Researcher: The target is a carrier domain-containing protein from Actinomycetes.

Target sequence: MGELGAAWPPCRNRPWPRPAGERSGGGAVPAGGEDGLSGELLSVWRQLFGFTVGVSDSFWELGGNSLLAVRMASLMRERGLPSLHPRLLYLNPTVRQLAVALRG

Starting minibinder: SLEELLEDLARDPDVDPEEMGFWFIMIYRYLRRNFGEEAIRRFVEIFRRILRKYFGMSDEEIEEFIEELLREAQ

A model of the two together, with the target as the first chain:
């Protein structure tokens, strides 16, 4: 694993200036993150990409790749979130879509 | 490490060998596009260990499975 671990390309950190899901102060997010899964996914993606992301941003358009997706699955497991299956990410590439699919 | 990440996936009781196969194809294609044969070879060895350790597959079953996955990924 040495070369893969050492030679992994960095996350493609794109300065993504606007979180798409943060439009108004009248948010439906209750104290403590009522959007539960969506909020956790946004936090995971922020950790993966290094910038704040919106619920409608595509994982792949943000610069995601297969190795980053594996890291996402691991982070989700560490946080006790539902299992990430690769098919779900391909079919549901945004936080909004993925949260719905994972609640299924 | 990639091995640790794949082990985390394999520990999930909802993950079966077919789901691991999806991960294999995704990673294999990425490595083929962005790295060389050495990286692929090491990834395949890790994947074999995971299949043996977490899914109890025999060496014959593993090789047949890898062969199918490589055909799919081509």

The structures and binding effects here are all computed, so they are presumably reasonable guesses rather than measurements.

Binder Phe22, in helix 2, rests against target Pro86 and Arg87. Does Phe22→Met raise, lower or preserve binding?

Modeller: It is predicted to preserve it, so the starting design remains our template, the best design so far. The binder shifts, and methionine keeps the contact with target Pro86 but not Arg87. Another nonpolar side chain apparently serves here.

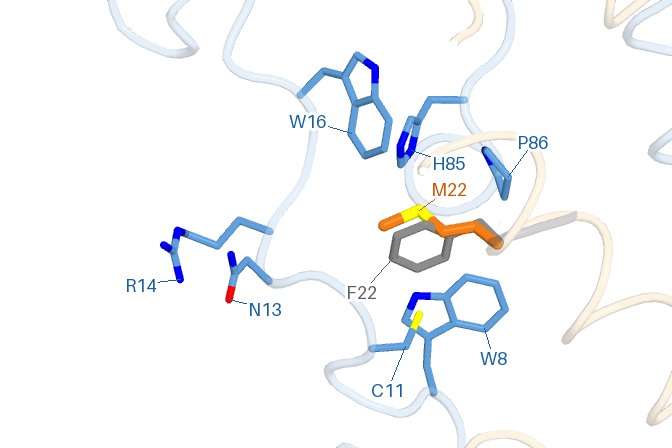
Phe22→Met, with the old side chain gray, the new one orange and target residues, including His85 and Pro86, blue. Here and below, any dashes link polar atoms that lie close in one sampled model; the discussion ignores those that don't recur across predictions.

Researcher: Binder Glu3, in helix 1, has no lasting target contact. Does Glu3→Asp weaken or strengthen the association?

Modeller: Neither, in the prediction, and the template stays. The shorter acid finds no partner either, though binder Asp14 gains a hydrogen bond to target Ser83.

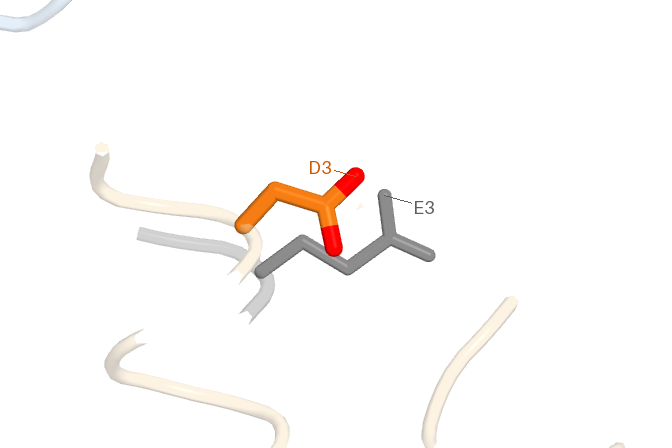
Glu3→Asp, with no target residue near enough to show.

Researcher: Binder Ala39, in helix 3, touches target Leu4. Can you tell me whether Ala39→Glu improves or worsens binding?

Modeller: Neither; the modelled effect is neutral, and alanine stays. Glutamate only grazes target Trp8, suggesting that the lost contact matters little.

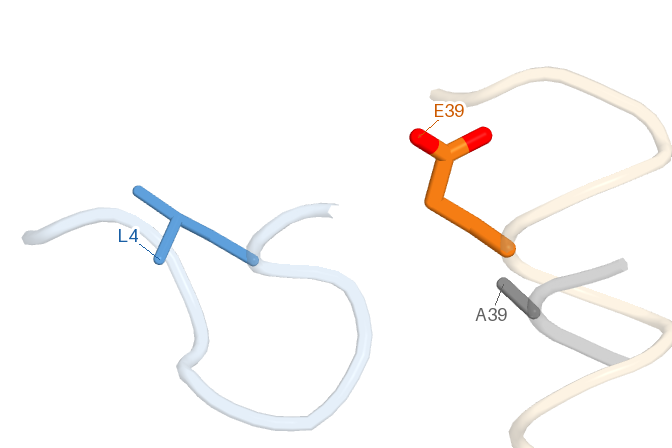
Ala39→Glu beside target Leu4.

Researcher: Binder Asp12, in the loop after helix 1, hydrogen-bonds to target Ser83. Does Asp12→Pro raise, lower or preserve binding?

Modeller: It lowers predicted binding sharply and is dropped. The binder can no longer be placed reliably. Proline's side chain cannot form that hydrogen bond, and its ring restricts the backbone; either could be responsible.

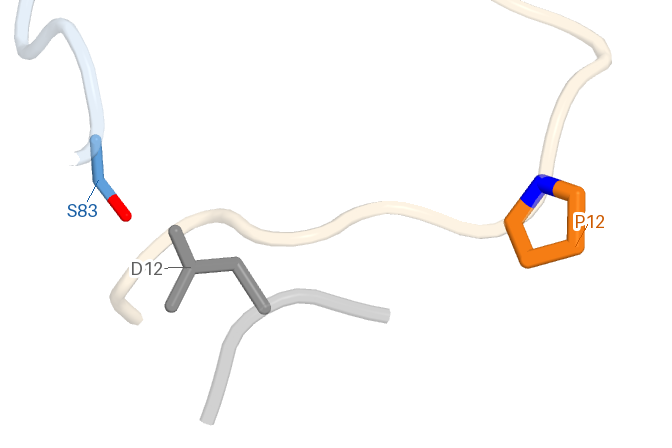
Asp12→Pro beside target Ser83.

Researcher: Binder Phe35, in a loop, lies against target Pro9. Does Phe35→His weaken or strengthen the association?

Modeller: It is expected to do neither, so the template stands. Histidine has no stable partner, and in the shifted pose binder Phe22 leaves target Pro86 and Arg87. The contacts don't explain why these losses are tolerated.

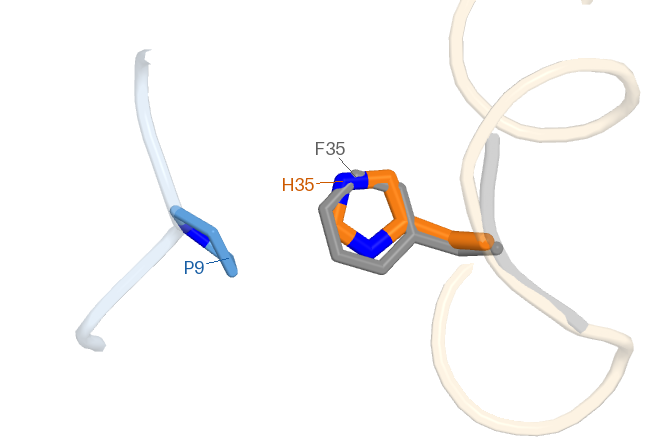
Phe35→His beside target Pro9.

Researcher: Binder Glu38, in helix 3, makes no consistent target contact. Does Glu38→Ser improve or worsen binding?

Modeller: Neither, as computed, and it is not carried forward. The pose moves, but serine also stays off the target, which probably explains the indifference.

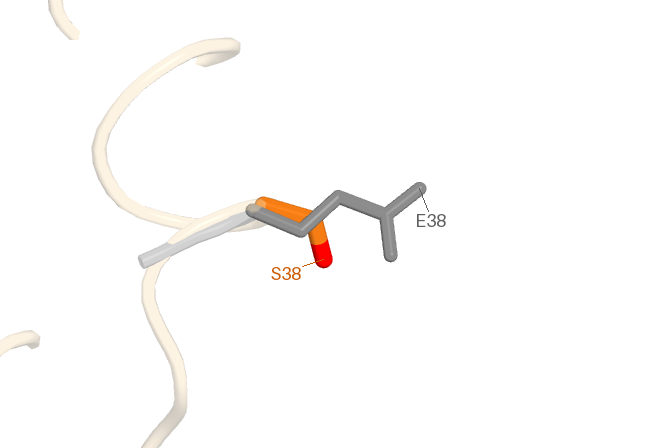
Glu38→Ser, with no target residue near enough to show.

Researcher: Binder Ile27, in helix 2, sits against target Val70. Indicate whether Ile27→Gln raises, lowers or preserves binding.

Modeller: It greatly lowers predicted binding, so isoleucine stays. No dependable pose emerges. A polar amide beside valine would probably give up water without finding a hydrogen-bond partner.

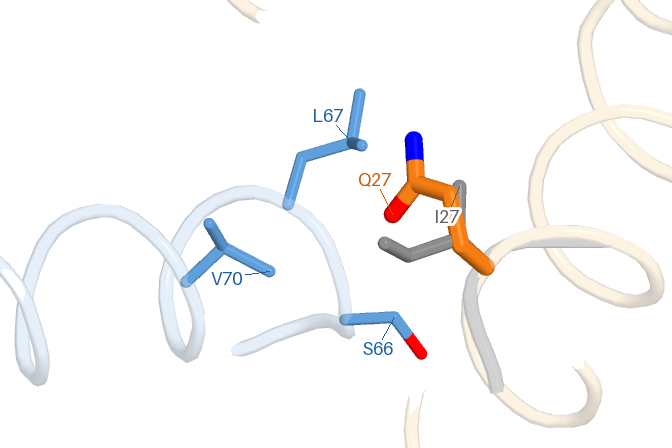
Ile27→Gln with target Ser66, Leu67 and Val70.

Researcher: Binder Asp8, in helix 1, hydrogen-bonds to target Ser74 and has a salt bridge and a backbone hydrogen bond with target Arg77. Does Asp8→Asn weaken or strengthen the association?

Modeller: It strengthens the modelled association and joins the template. Asparagine keeps both hydrogen bonds, adds one to the backbone of target Ser74, and lies against Arg77 without the salt bridge. As the pose shifts, binder Leu9 reaches target Ala73 and binder Phe22 reaches target His85, which loses its hydrogen bond to binder Glu19. The gain may arise because an amide can donate hydrogen bonds as well as accept them.

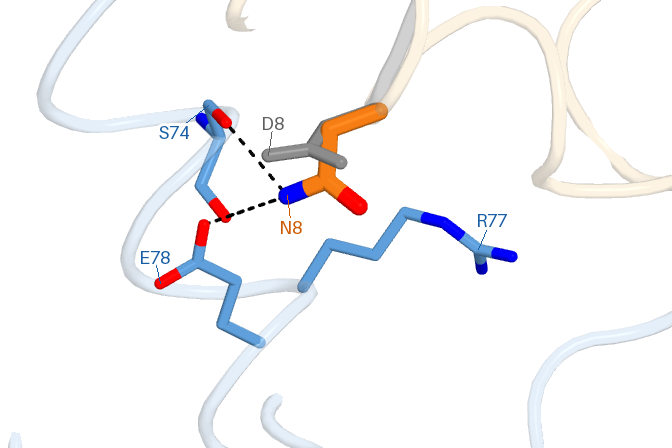
Asp8→Asn with target Ser74, Arg77 and Glu78.

Researcher: Binder Asp12 now leans on target Arg77 and forms a salt bridge with it, while still bonding to Ser83. Can you tell me whether Asp12→Met improves or worsens binding?

Modeller: Predicted binding is far worse, and the template is unchanged. There is no trustworthy pose. Methionine is flexible, so the likely fault it shares with proline is the lack of a short polar side chain for target Ser83.

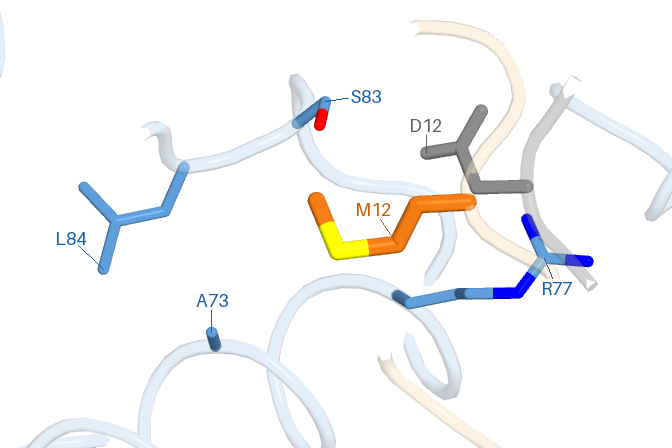
Asp12→Met with target Ala73, Arg77, Ser83 and Leu84.

Researcher: Binder Leu5, in helix 1, touches target Val70, Arg71 and Ser74. Does Leu5→Asp raise, lower or preserve binding?

Modeller: It raises predicted binding by a wide margin, giving a new template. The binder moves, and aspartate forms a salt bridge with target Arg71 and a hydrogen bond with Ser74. Leucine could only lie against these polar residues, whereas a carboxylate can pair with them, which probably explains the gain.

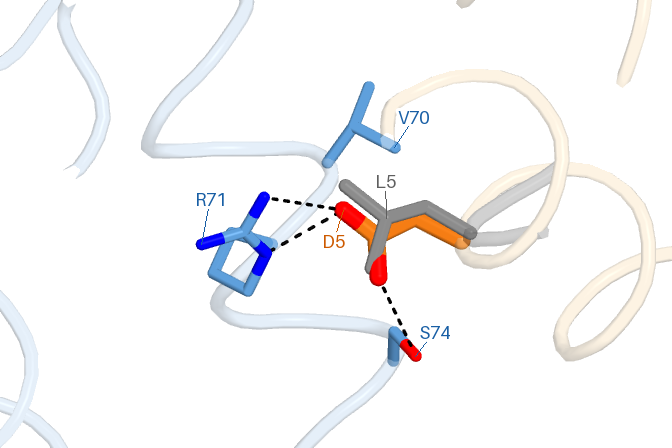
Leu5→Asp with target Val70, Arg71 and Ser74.

Researcher: Binder Leu9, in helix 1, contacts target Ala73. Does Leu9→Val weaken or strengthen the association?

Modeller: It is predicted to strengthen it, and the template takes this change too. Valine keeps the same partner, while binder Asp5 now reaches target Val70 and binder Met26 reaches target Tyr90. The smaller side chain may let both helices settle more snugly.

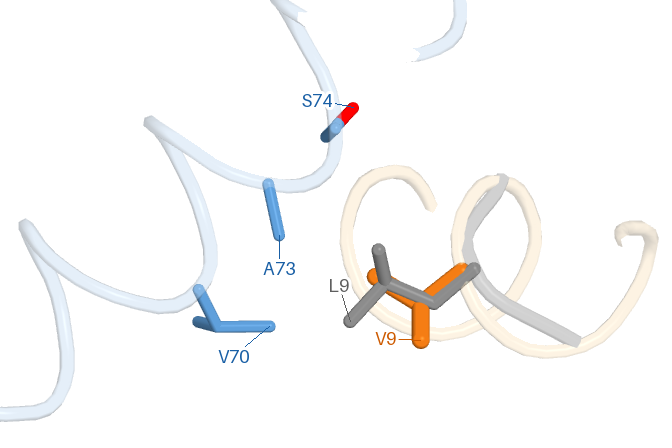
Leu9→Val with target Val70, Ala73 and Ser74.

Researcher: Binder Trp23, in helix 2, covers target Ala69, Val70, Ala73 and Pro86. Does Trp23→Asn improve or worsen binding?

Modeller: It worsens computed binding severely, so tryptophan stays. Asparagine reaches only target Pro86. In the altered pose, binder Glu19 and Met26 leave that proline, and binder Asp12 loses its salt bridge. The large ring seems to anchor the interface across a nonpolar patch that a small amide cannot span.

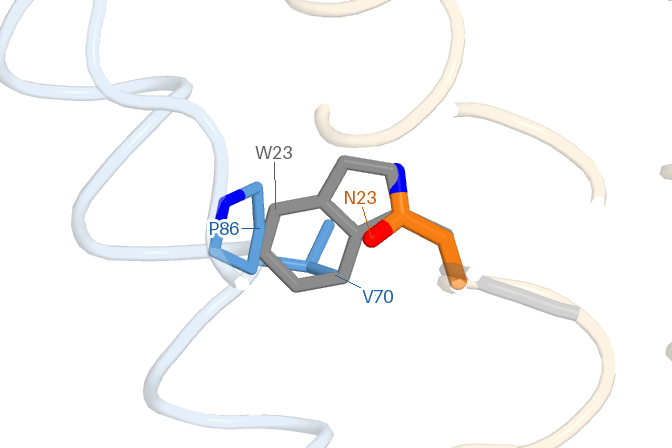
Trp23→Asn with target Val70 and Pro86.

Researcher: Binder Glu19, in helix 2, lies along target His85 and Pro86. Indicate whether Glu19→Asp raises, lowers or preserves binding.

Modeller: It lowers it in the prediction and is set aside. The pose shifts, and aspartate hydrogen-bonds to target His85 but loses the packing against both residues. Glutamate's extra methylene probably provides contact worth more than that bond.

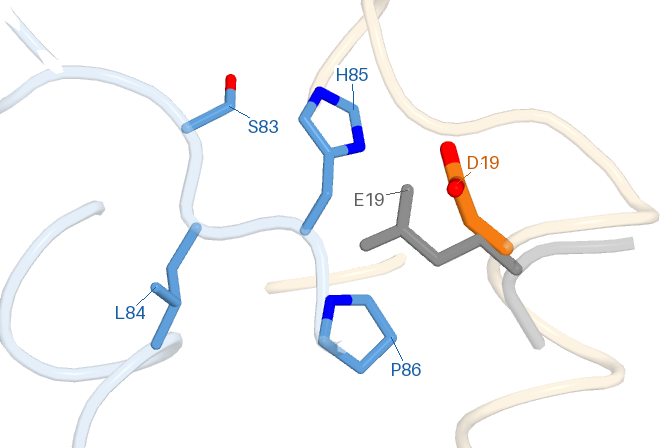
Glu19→Asp with target Ser83, Leu84, His85 and Pro86.

Researcher: This step returns to binder Asp12, still paired with target Arg77 and Ser83. Does Asp12→Asn weaken or strengthen the association?

Modeller: Neither, as modelled, so aspartate remains. Asparagine loses the salt bridge but still touches target Arg77 and bonds to Ser83. Binder Arg11 loses its backbone bond to target Arg77, while binder Glu18 gains a possibly compensating salt bridge with target Arg87. Taken with proline and methionine, this suggests that hydrogen bonding matters more here than charge.

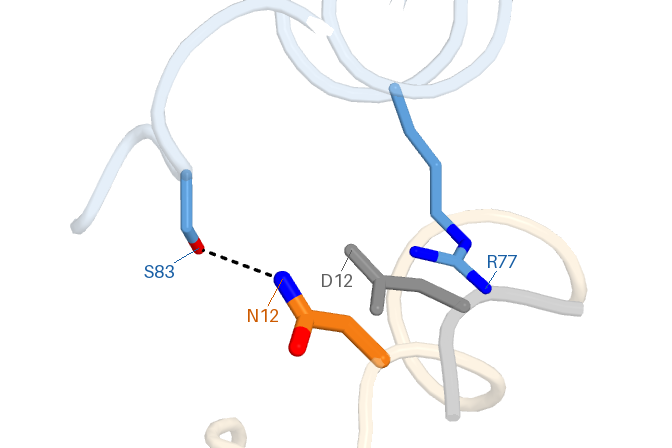
Asp12→Asn with target Arg77 and Ser83.

Researcher: Binder Asn8 now hydrogen-bonds to target Ser74 and Glu78, with a backbone bond to Arg77. Can you tell me whether Asn8→Ser improves or worsens binding?

Modeller: Neither; the prediction looks neutral, and the template holds. Serine keeps the bonds to target Ser74 and Arg77 but not Glu78. Like asparagine, it is an uncharged hydrogen-bond donor, which may suit a spot near that glutamate better than the original aspartate does.

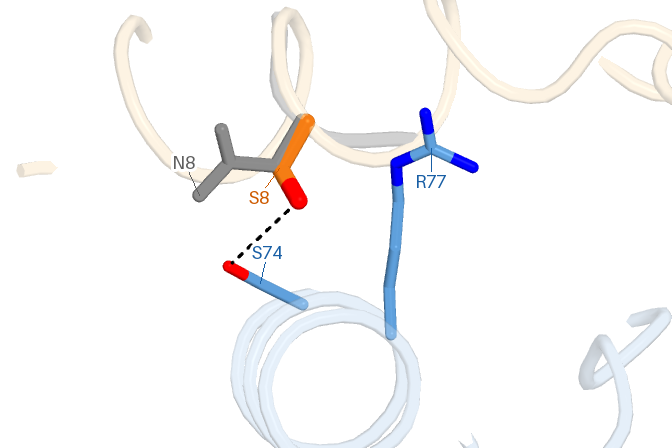
Asn8→Ser with target Ser74 and Arg77.

Researcher: Binder Glu72, in helix 4, touches target Leu4. Does Glu72→Asp raise, lower or preserve binding?

Modeller: It is expected to preserve it and is not adopted. Aspartate loses that contact, and binder Met26 slips off target Tyr90. Both contacts appear dispensable.

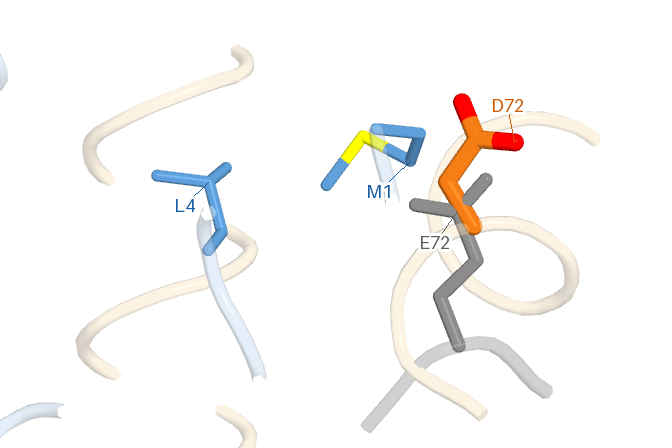
Glu72→Asp with target Met1 and Leu4.

Researcher: Binder Tyr30, in helix 2, rests on target Asn65, Ser66 and Leu67 and hydrogen-bonds to Asn65. Does Tyr30→Asn weaken or strengthen the association?

Modeller: It weakens the predicted association, so tyrosine stays. Asparagine merely brushes those three residues, probably because it lacks the ring's reach and surface. A new contact between binder Ile27 and target Leu67 does not make up the loss.

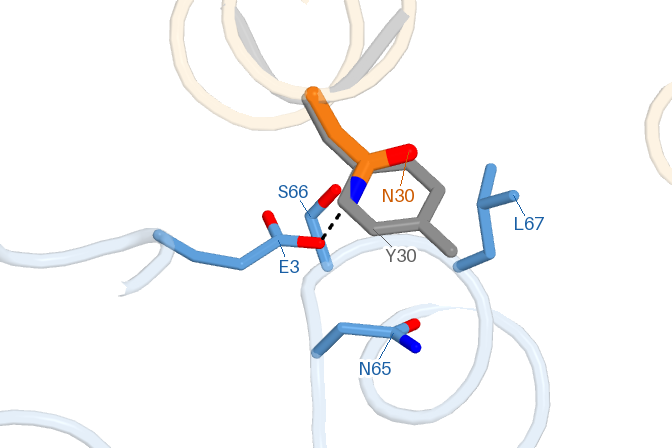
Tyr30→Asn with target Glu3, Asn65, Ser66 and Leu67.

Researcher: Which design comes out best, and what does this target want from a binder?

Modeller: The template carrying Asp8→Asn, Leu5→Asp and Leu9→Val is predicted to bind far better than the start, with a confidently modelled interface.

Its sequence: SLEEDLENVARDPDVDPEEMGFWFIMIYRYLRRNFGEEAIRRFVEIFRRILRKYFGMSDEEIEEFIEELLREAQ

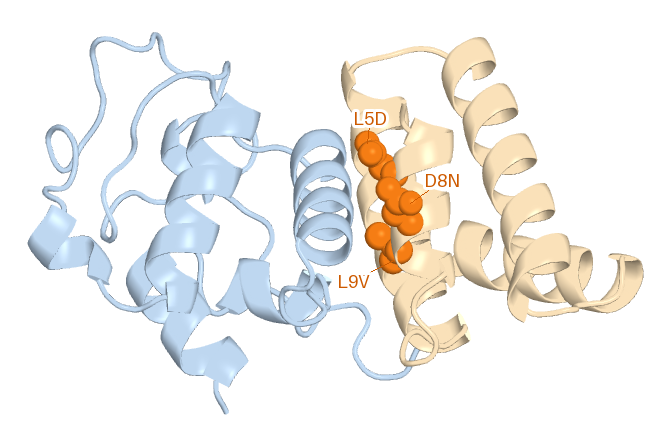
The final complex, with the target pale blue, the binder pale orange and the changed side chains as orange spheres.

The predictions favor a nonpolar core on binder helix 2: a large aromatic at 23 spanning target Ala69, Val70, Ala73 and Pro86, and a hydrophobic residue at 27 against Val70. On either side, they favor tyrosine at 30 for target Asn65 to Leu67, and glutamate's length at 19 for target His85 and Pro86.

Along binder helix 1 and the following loop, they favor an acid at 5 for target Arg71, an uncharged hydrogen-bonding residue at 8 for target Ser74, compact valine at 9 against target Ala73, and aspartate or asparagine at 12 for target Ser83 and Arg77.

They argue against polar amides at binder positions 23, 27 and 30, a shorter acid at 19, and proline or methionine at 12. The changes tried at 3, 22, 35, 38, 39 and 72 make little predicted difference.